Client: This site on small ribosomal subunit protein uS8, from Buchnera aphidicola subsp. Cinara cedri, mixes exposed hydrophobic side chains with many lysines. How does an antibody Fv cover the greasy parts without stranding those charges?

Target: MSMQDPIADMITCIRNGQFSNKIFVIVPFSRLKENIVKVLKFEGYIINYKIKKNNNKVLKIFLKYFNGKSVIENIKRISRPSLRRYCNKRNLPIVMNNLGIAIISTSRGVMTDRIAREKGLGGEIICYVD

Starting Fv: VH: QVQLVQSGAELKKPGSSVKVSCKASGYTFTDDEMNWVKQAPGQGLEWIGRIIPSYGNTHYNQDFKDKATLTVDKSTNTAYMELSSLRSEDTAVYYCARLTMTDKMDWGQGTLVTVSS VL: DIQMTQSPSTLSASVGDRVTITCKASENVYDSLSWYQQKPGKAPKLLIYGADKLDTGVPSRFSGSGSGTDFTLTISSLQPDDFATYYCGQDWDQDFTFGQGTKVEVK

Consultant: Every structure and outcome here is a prediction, and nothing is measured. Numbering runs sequentially along each chain. At the start, heavy D103 forms salt bridges with target K50 and K52, light Y30 and W92 flank target K52 and V58, and light D31 pairs with the backbone of target K53. Heavy I52 and Y55 rest on target I47. Each mutant is compared with the template, the best design so far.

Client: What happens with heavy I52V and light S32R?

Consultant: It is a large predicted loss, with no reliable pose. Valine shortens a side chain touching target I47, while arginine replaces a serine hydrogen-bonded to target K52. Crowding and repulsion beside that lysine are plausible, but the two mutations cannot be separated.

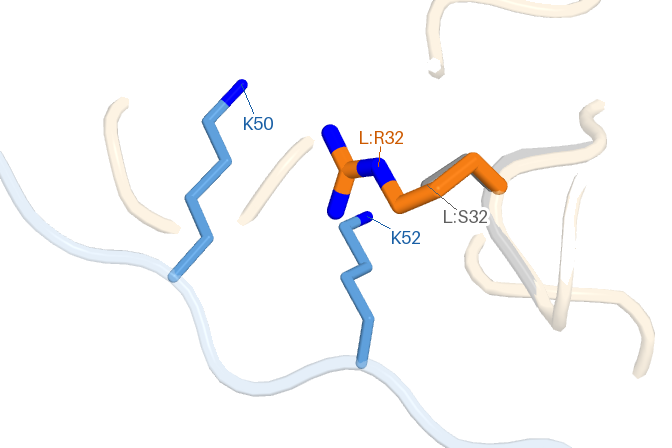
Light S32R overlaid on the template's pose near target K50 and K52, with the old side chain gray, the new one orange and the target blue. In every panel, a dashed line is a polar contact in that particular model; the text goes by what most predictions agree on, which may be fewer bonds.

Client: Heavy M101F with light D31N?

Consultant: That scores level with the template, which stays. Methionine touches target N48, whereas phenylalanine also reaches I47, K50 and F62. Light N31 keeps the backbone bonds to target K53. Removing a negative charge among lysines may offset the broader packing.

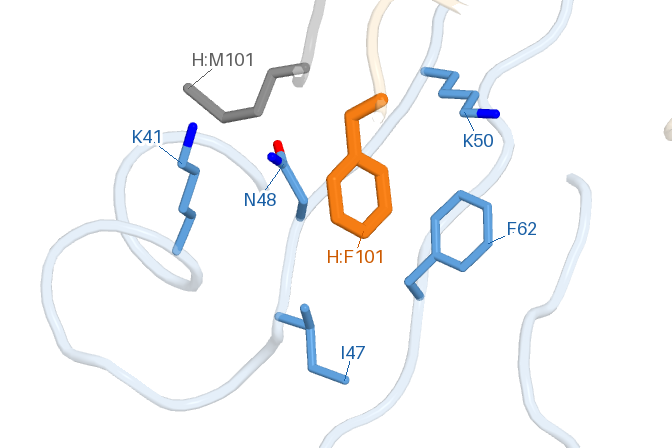
Heavy M101F with target I47, N48, K50 and F62.

Client: Heavy D31N with light Y30S?

Consultant: This mutant scores below the template. Heavy N31 and light S30 add hydrogen bonds to the target backbone, at I47 and K53 respectively, but the tyrosine's packing on target K52, K53 and V58 disappears. The new bonds apparently cannot compensate.

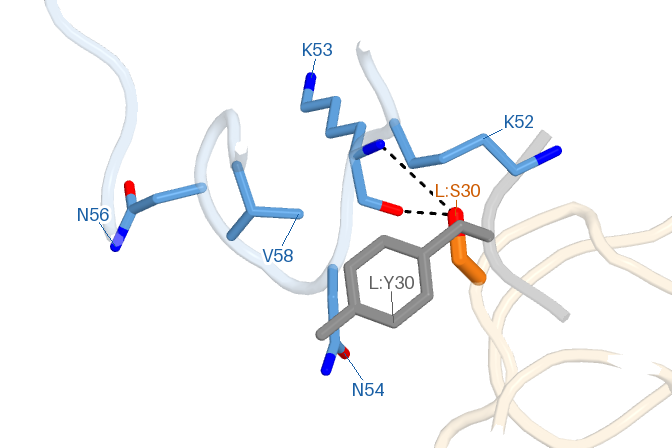
Light Y30S with target K52, K53, N54 and V58.

Client: Heavy D31S with light N28R?

Consultant: A predicted loss. Before and after, heavy position 31 only grazes target I47 and light position 28 only grazes target N54, so the contacts do not explain it. A more positive binder may suit this lysine-rich face less well.

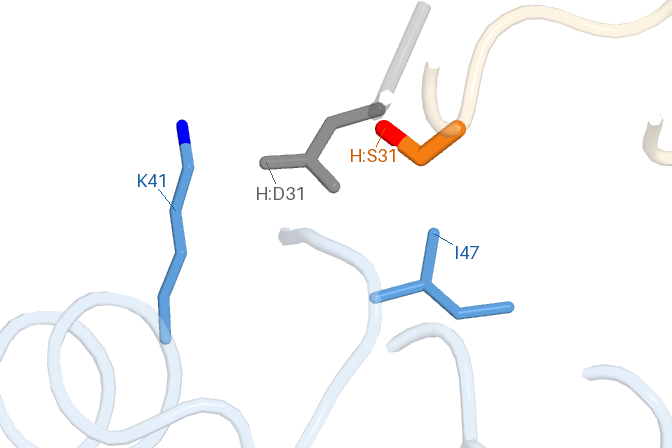
Heavy D31S with target K41 and I47.

Client: What about heavy N57L/M101F?

Consultant: It brings a predicted gain and becomes the template. Heavy N57 has no lasting contact, but leucine settles against target I23. Heavy F101 again extends from target N48 to I47, K50 and F62, and light D91 gains a salt bridge to target K50. Better hydrophobic coverage is a likely reason, though neither mutation is seen alone.

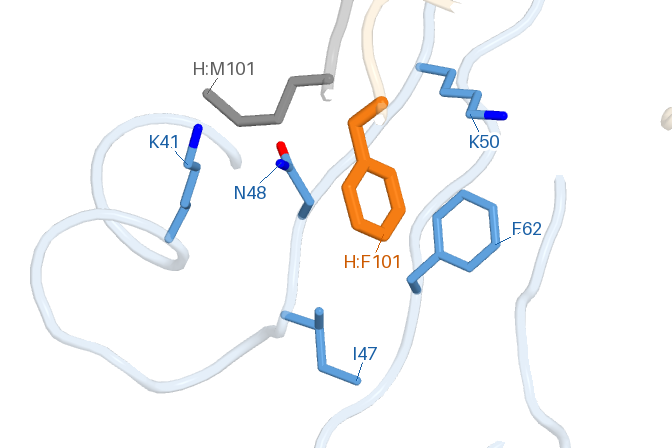
Heavy M101F with target I47, N48, K50 and F62.

Client: And heavy R50T/Y55F?

Consultant: This scores above the template, so both mutations carry forward. Heavy T50 packs against target I23, which the arginine hardly reaches. In the outgoing template heavy Y55 touches only target I47; without the hydroxyl, the ring also meets K64 and Y65. Light Q94 gains a bond to the backbone of target I23, although the light D91 salt bridge goes. Shedding a bulky cation and a hydroxyl may let the nonpolar surfaces fit closer.

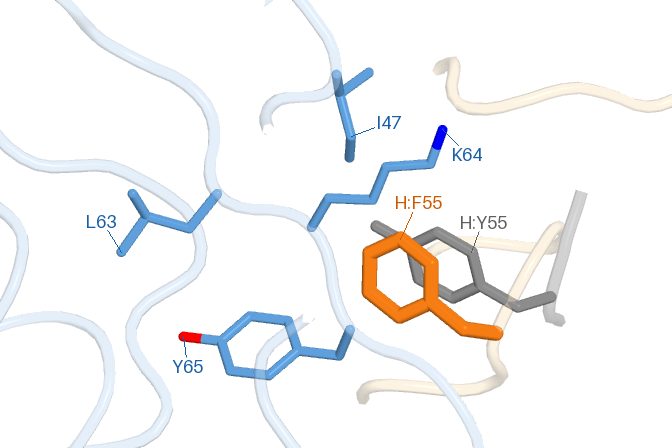
Heavy Y55F with target I47, K64 and Y65.

Client: Heavy D31E/E33D?

Consultant: The predicted loss is large, even though both charges are preserved. Heavy position 31 leaves target I47, and position 33 loses its faint contact with target I23 and F62. Heavy L57 also comes away from target I23 and Y65, suggesting that side-chain length here affects how neighbouring loops sit.

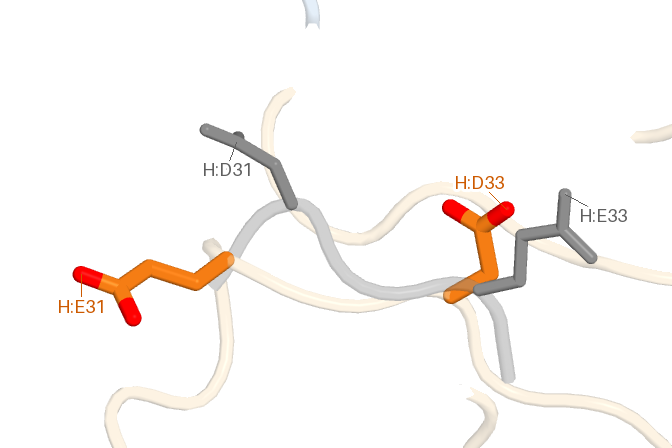
Heavy D31E/E33D, with the template overlaid on the mutant's pose and no target residue near enough to draw.

Client: Heavy F101D with light Y30L?

Consultant: It scores far below the template and has no trustworthy pose. Aspartate puts a charge where the heavy-chain ring covers target I47 and F62, and leucine replaces the light-chain ring lying along target K52 to N54. Either could be costly.

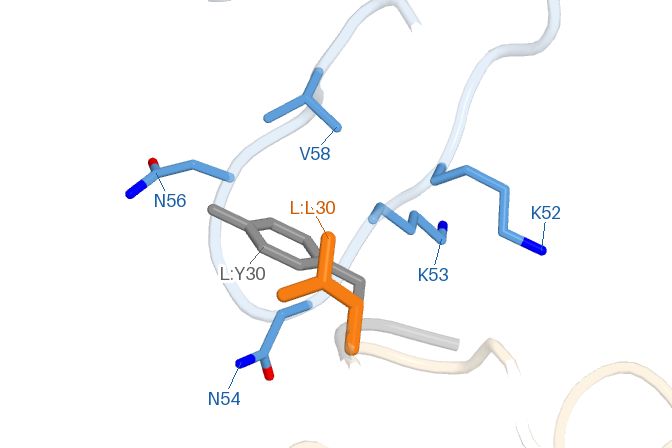
Light Y30L with target K52, K53, N54 and V58.

Client: Heavy I52P with light W92H?

Consultant: That gives a predicted loss. Light H92 keeps the backbone hydrogen bond to target K60 but gives up tryptophan's packing on I26, K52 and V58, perhaps because it is smaller and more polar. Proline loses heavy I52's glancing contacts and may distort its loop, since heavy F55 leaves target I47 and Y65.

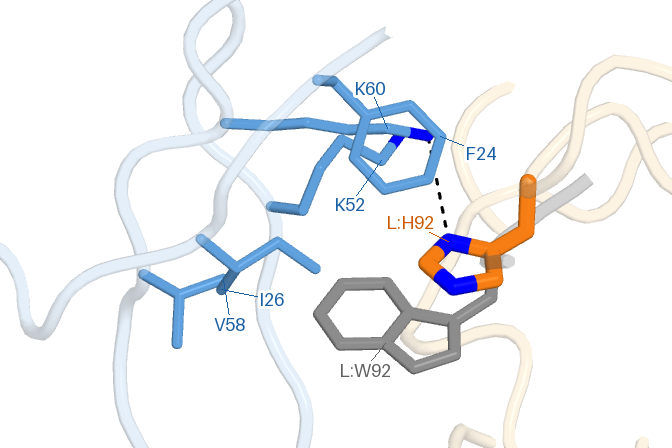
Light W92H with target I26, K52, V58 and K60.

Client: What if both heavy and light chains take D31Y?

Consultant: The mutant falls far below the template, and no dependable pose emerges. In the template, heavy D31 touches target I47, while light D31 forms a salt bridge with target K52 and bonds to the K53 backbone. Tyrosines remove both charges and add bulk that may not fit.

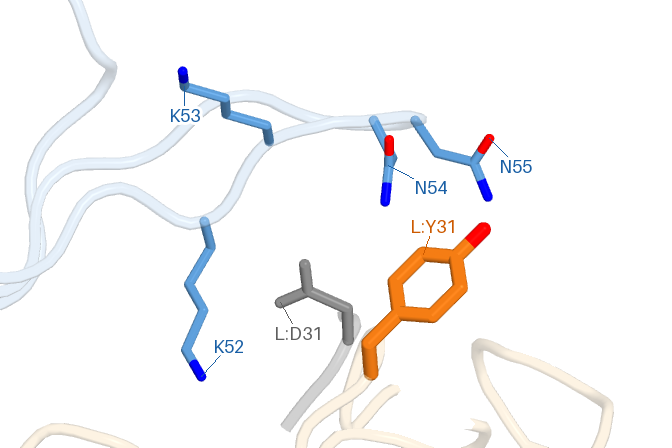
Light D31Y with target K52, K53 and N54.

Client: Light S32G/W92F?

Consultant: A predicted gain, making this the template. Light F92 preserves the packing on target I26, K52 and V58 and the backbone bond to K60, and now packs against K60 too. Glycine surrenders serine's hydrogen bond to target K52. Elsewhere, heavy I52 meets target I23, and light Q94 bonds to the backbone of target F24. Together, the smaller residues may allow closer seating.

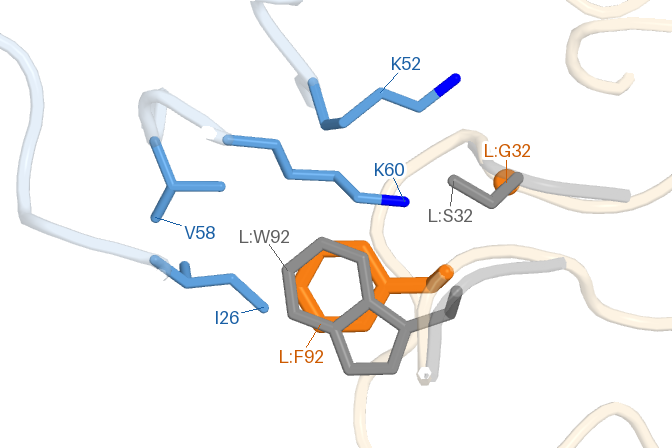
Light S32G/W92F with target I26, K52, V58 and K60.

Client: Heavy E33V/F101L?

Consultant: This one scores below the template. Heavy L101 retains target N48 but loses I47, K50 and F62, so hydrophobicity without the ring's reach seems insufficient. Heavy V33 also drops a negative charge and marginal contacts with target I23, F24 and F62.

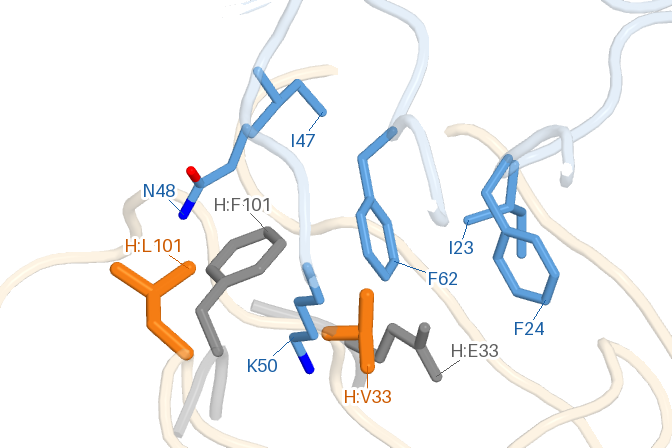
Heavy E33V/F101L with target I23, I47, N48, K50 and F62.

Client: Heavy L57V with light D91Y?

Consultant: The result is a predicted loss. Heavy L57 lies against target N21, I23 and Y65, while the shorter valine merely brushes N21 and I23. Light Y91 still bonds to target K60 through its own backbone, though its bulk and missing charge may contribute.

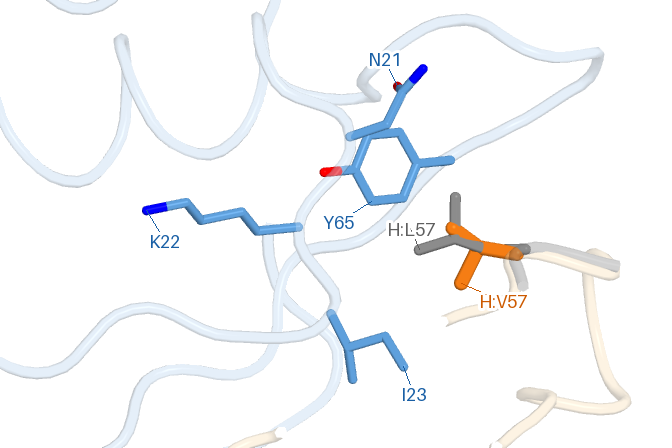
Heavy L57V with target N21, I23 and Y65.

Client: Heavy F101L with light Y30L?

Consultant: It lands far below the template. Light L30 touches the same target residues as tyrosine, but heavy L101 only skims target N48 and K50, leaving I47 and F62. That points toward the heavy mutation without clearing the light one, as nearby light N28 loses its hydrogen bond to target N54.

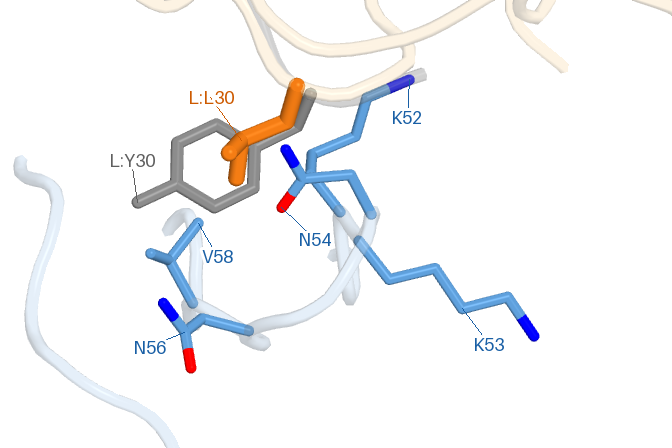
Light Y30L with target K52, K53, N54 and V58.

Client: How does light Y30A/G32L fare?

Consultant: It shows a large predicted loss, with a pose too uncertain to read. Alanine probably cannot cover target K52, K53, N54 and V58 as tyrosine does, and leucine may crowd K52 where glycine leaves room.

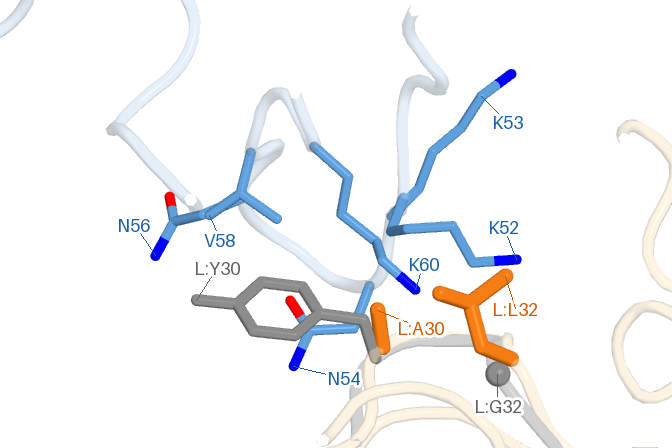
Light Y30A/G32L overlaid on the template's pose near target K52, K53, N54 and V58.

Client: Heavy D103W with light D91Q?

Consultant: That scores far below the template and yields no credible pose. Tryptophan cannot reproduce heavy D103's salt bridges to target K50 and K52, and glutamine removes another acid beside target K60. Lost charge pairing is a reasonable inference.

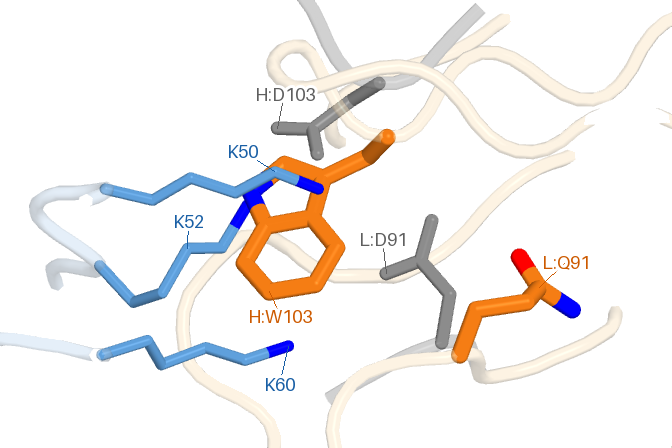
Heavy D103W and light D91Q overlaid on the template's pose near target K50, K52 and K60.

Client: Heavy L99Q with light Q94M?

Consultant: A predicted loss. Light M94 touches target K22 as well as I23 and F24, but lacks glutamine's hydrogen bonds to the I23 and F24 backbone, which extra packing may not replace. Heavy Q99 also loses leucine's slight contact with target K50.

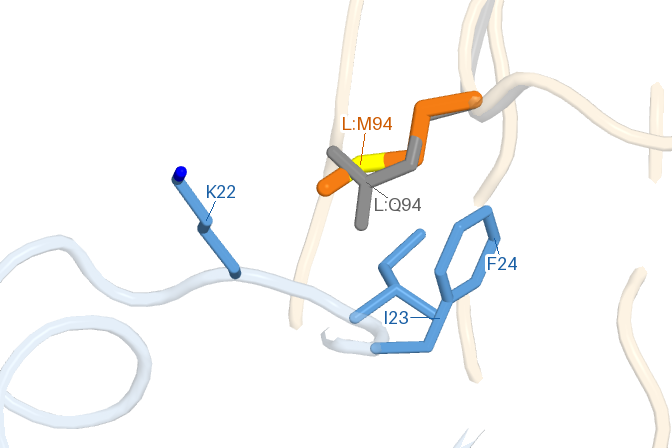
Light Q94M with target K22, I23 and F24.

Client: Which design comes out best overall?

Consultant: The one with heavy R50T/Y55F/N57L/M101F and light S32G/W92F. It scores far above the start, and its interface is predicted with confidence.

Final Fv: VH: QVQLVQSGAELKKPGSSVKVSCKASGYTFTDDEMNWVKQAPGQGLEWIGTIIPSFGLTHYNQDFKDKATLTVDKSTNTAYMELSSLRSEDTAVYYCARLTFTDKMDWGQGTLVTVSS VL: DIQMTQSPSTLSASVGDRVTITCKASENVYDGLSWYQQKPGKAPKLLIYGADKLDTGVPSRFSGSGSGTDFTLTISSLQPDDFATYYCGQDFDQDFTFGQGTKVEVK

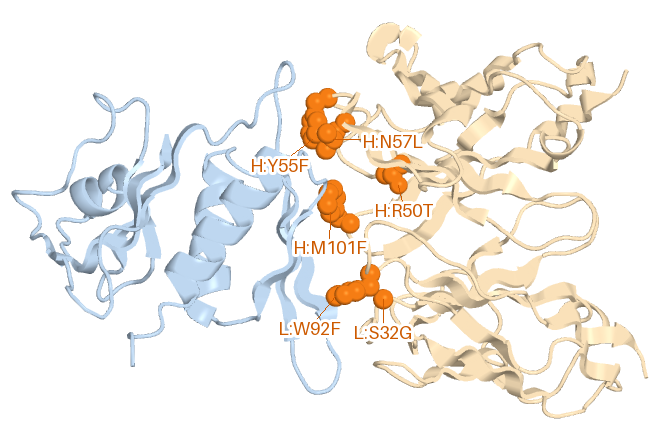
The final complex, with the target pale blue, the binder pale orange and side chains that differ from the start as orange spheres.

Client: So what does this target want from a binder?

Consultant: Because the mutations come in pairs, individual preferences remain inferences. The predictions favor nonpolar coverage from the heavy chain: phenylalanine at 101 over target I47 and F62, phenylalanine at 55 against target I47, K64 and Y65, and leucine at 57 with a compact residue at 50 around target I23. On the light chain, they favor tyrosine at 30 and phenylalanine at 92 around target K52 and V58, with a very small residue at 32.

They also favor acids at heavy 103, for target K50 and K52, and at light 31, for target K52, plus glutamine at light 94 to bond with the target backbone. Heavy D31 and E33 and light D91 appear best left alone. The changes to avoid are added positive charge near the lysines, bulk at light 32, proline at heavy 52, and small, polar or aliphatic replacements for the packing rings.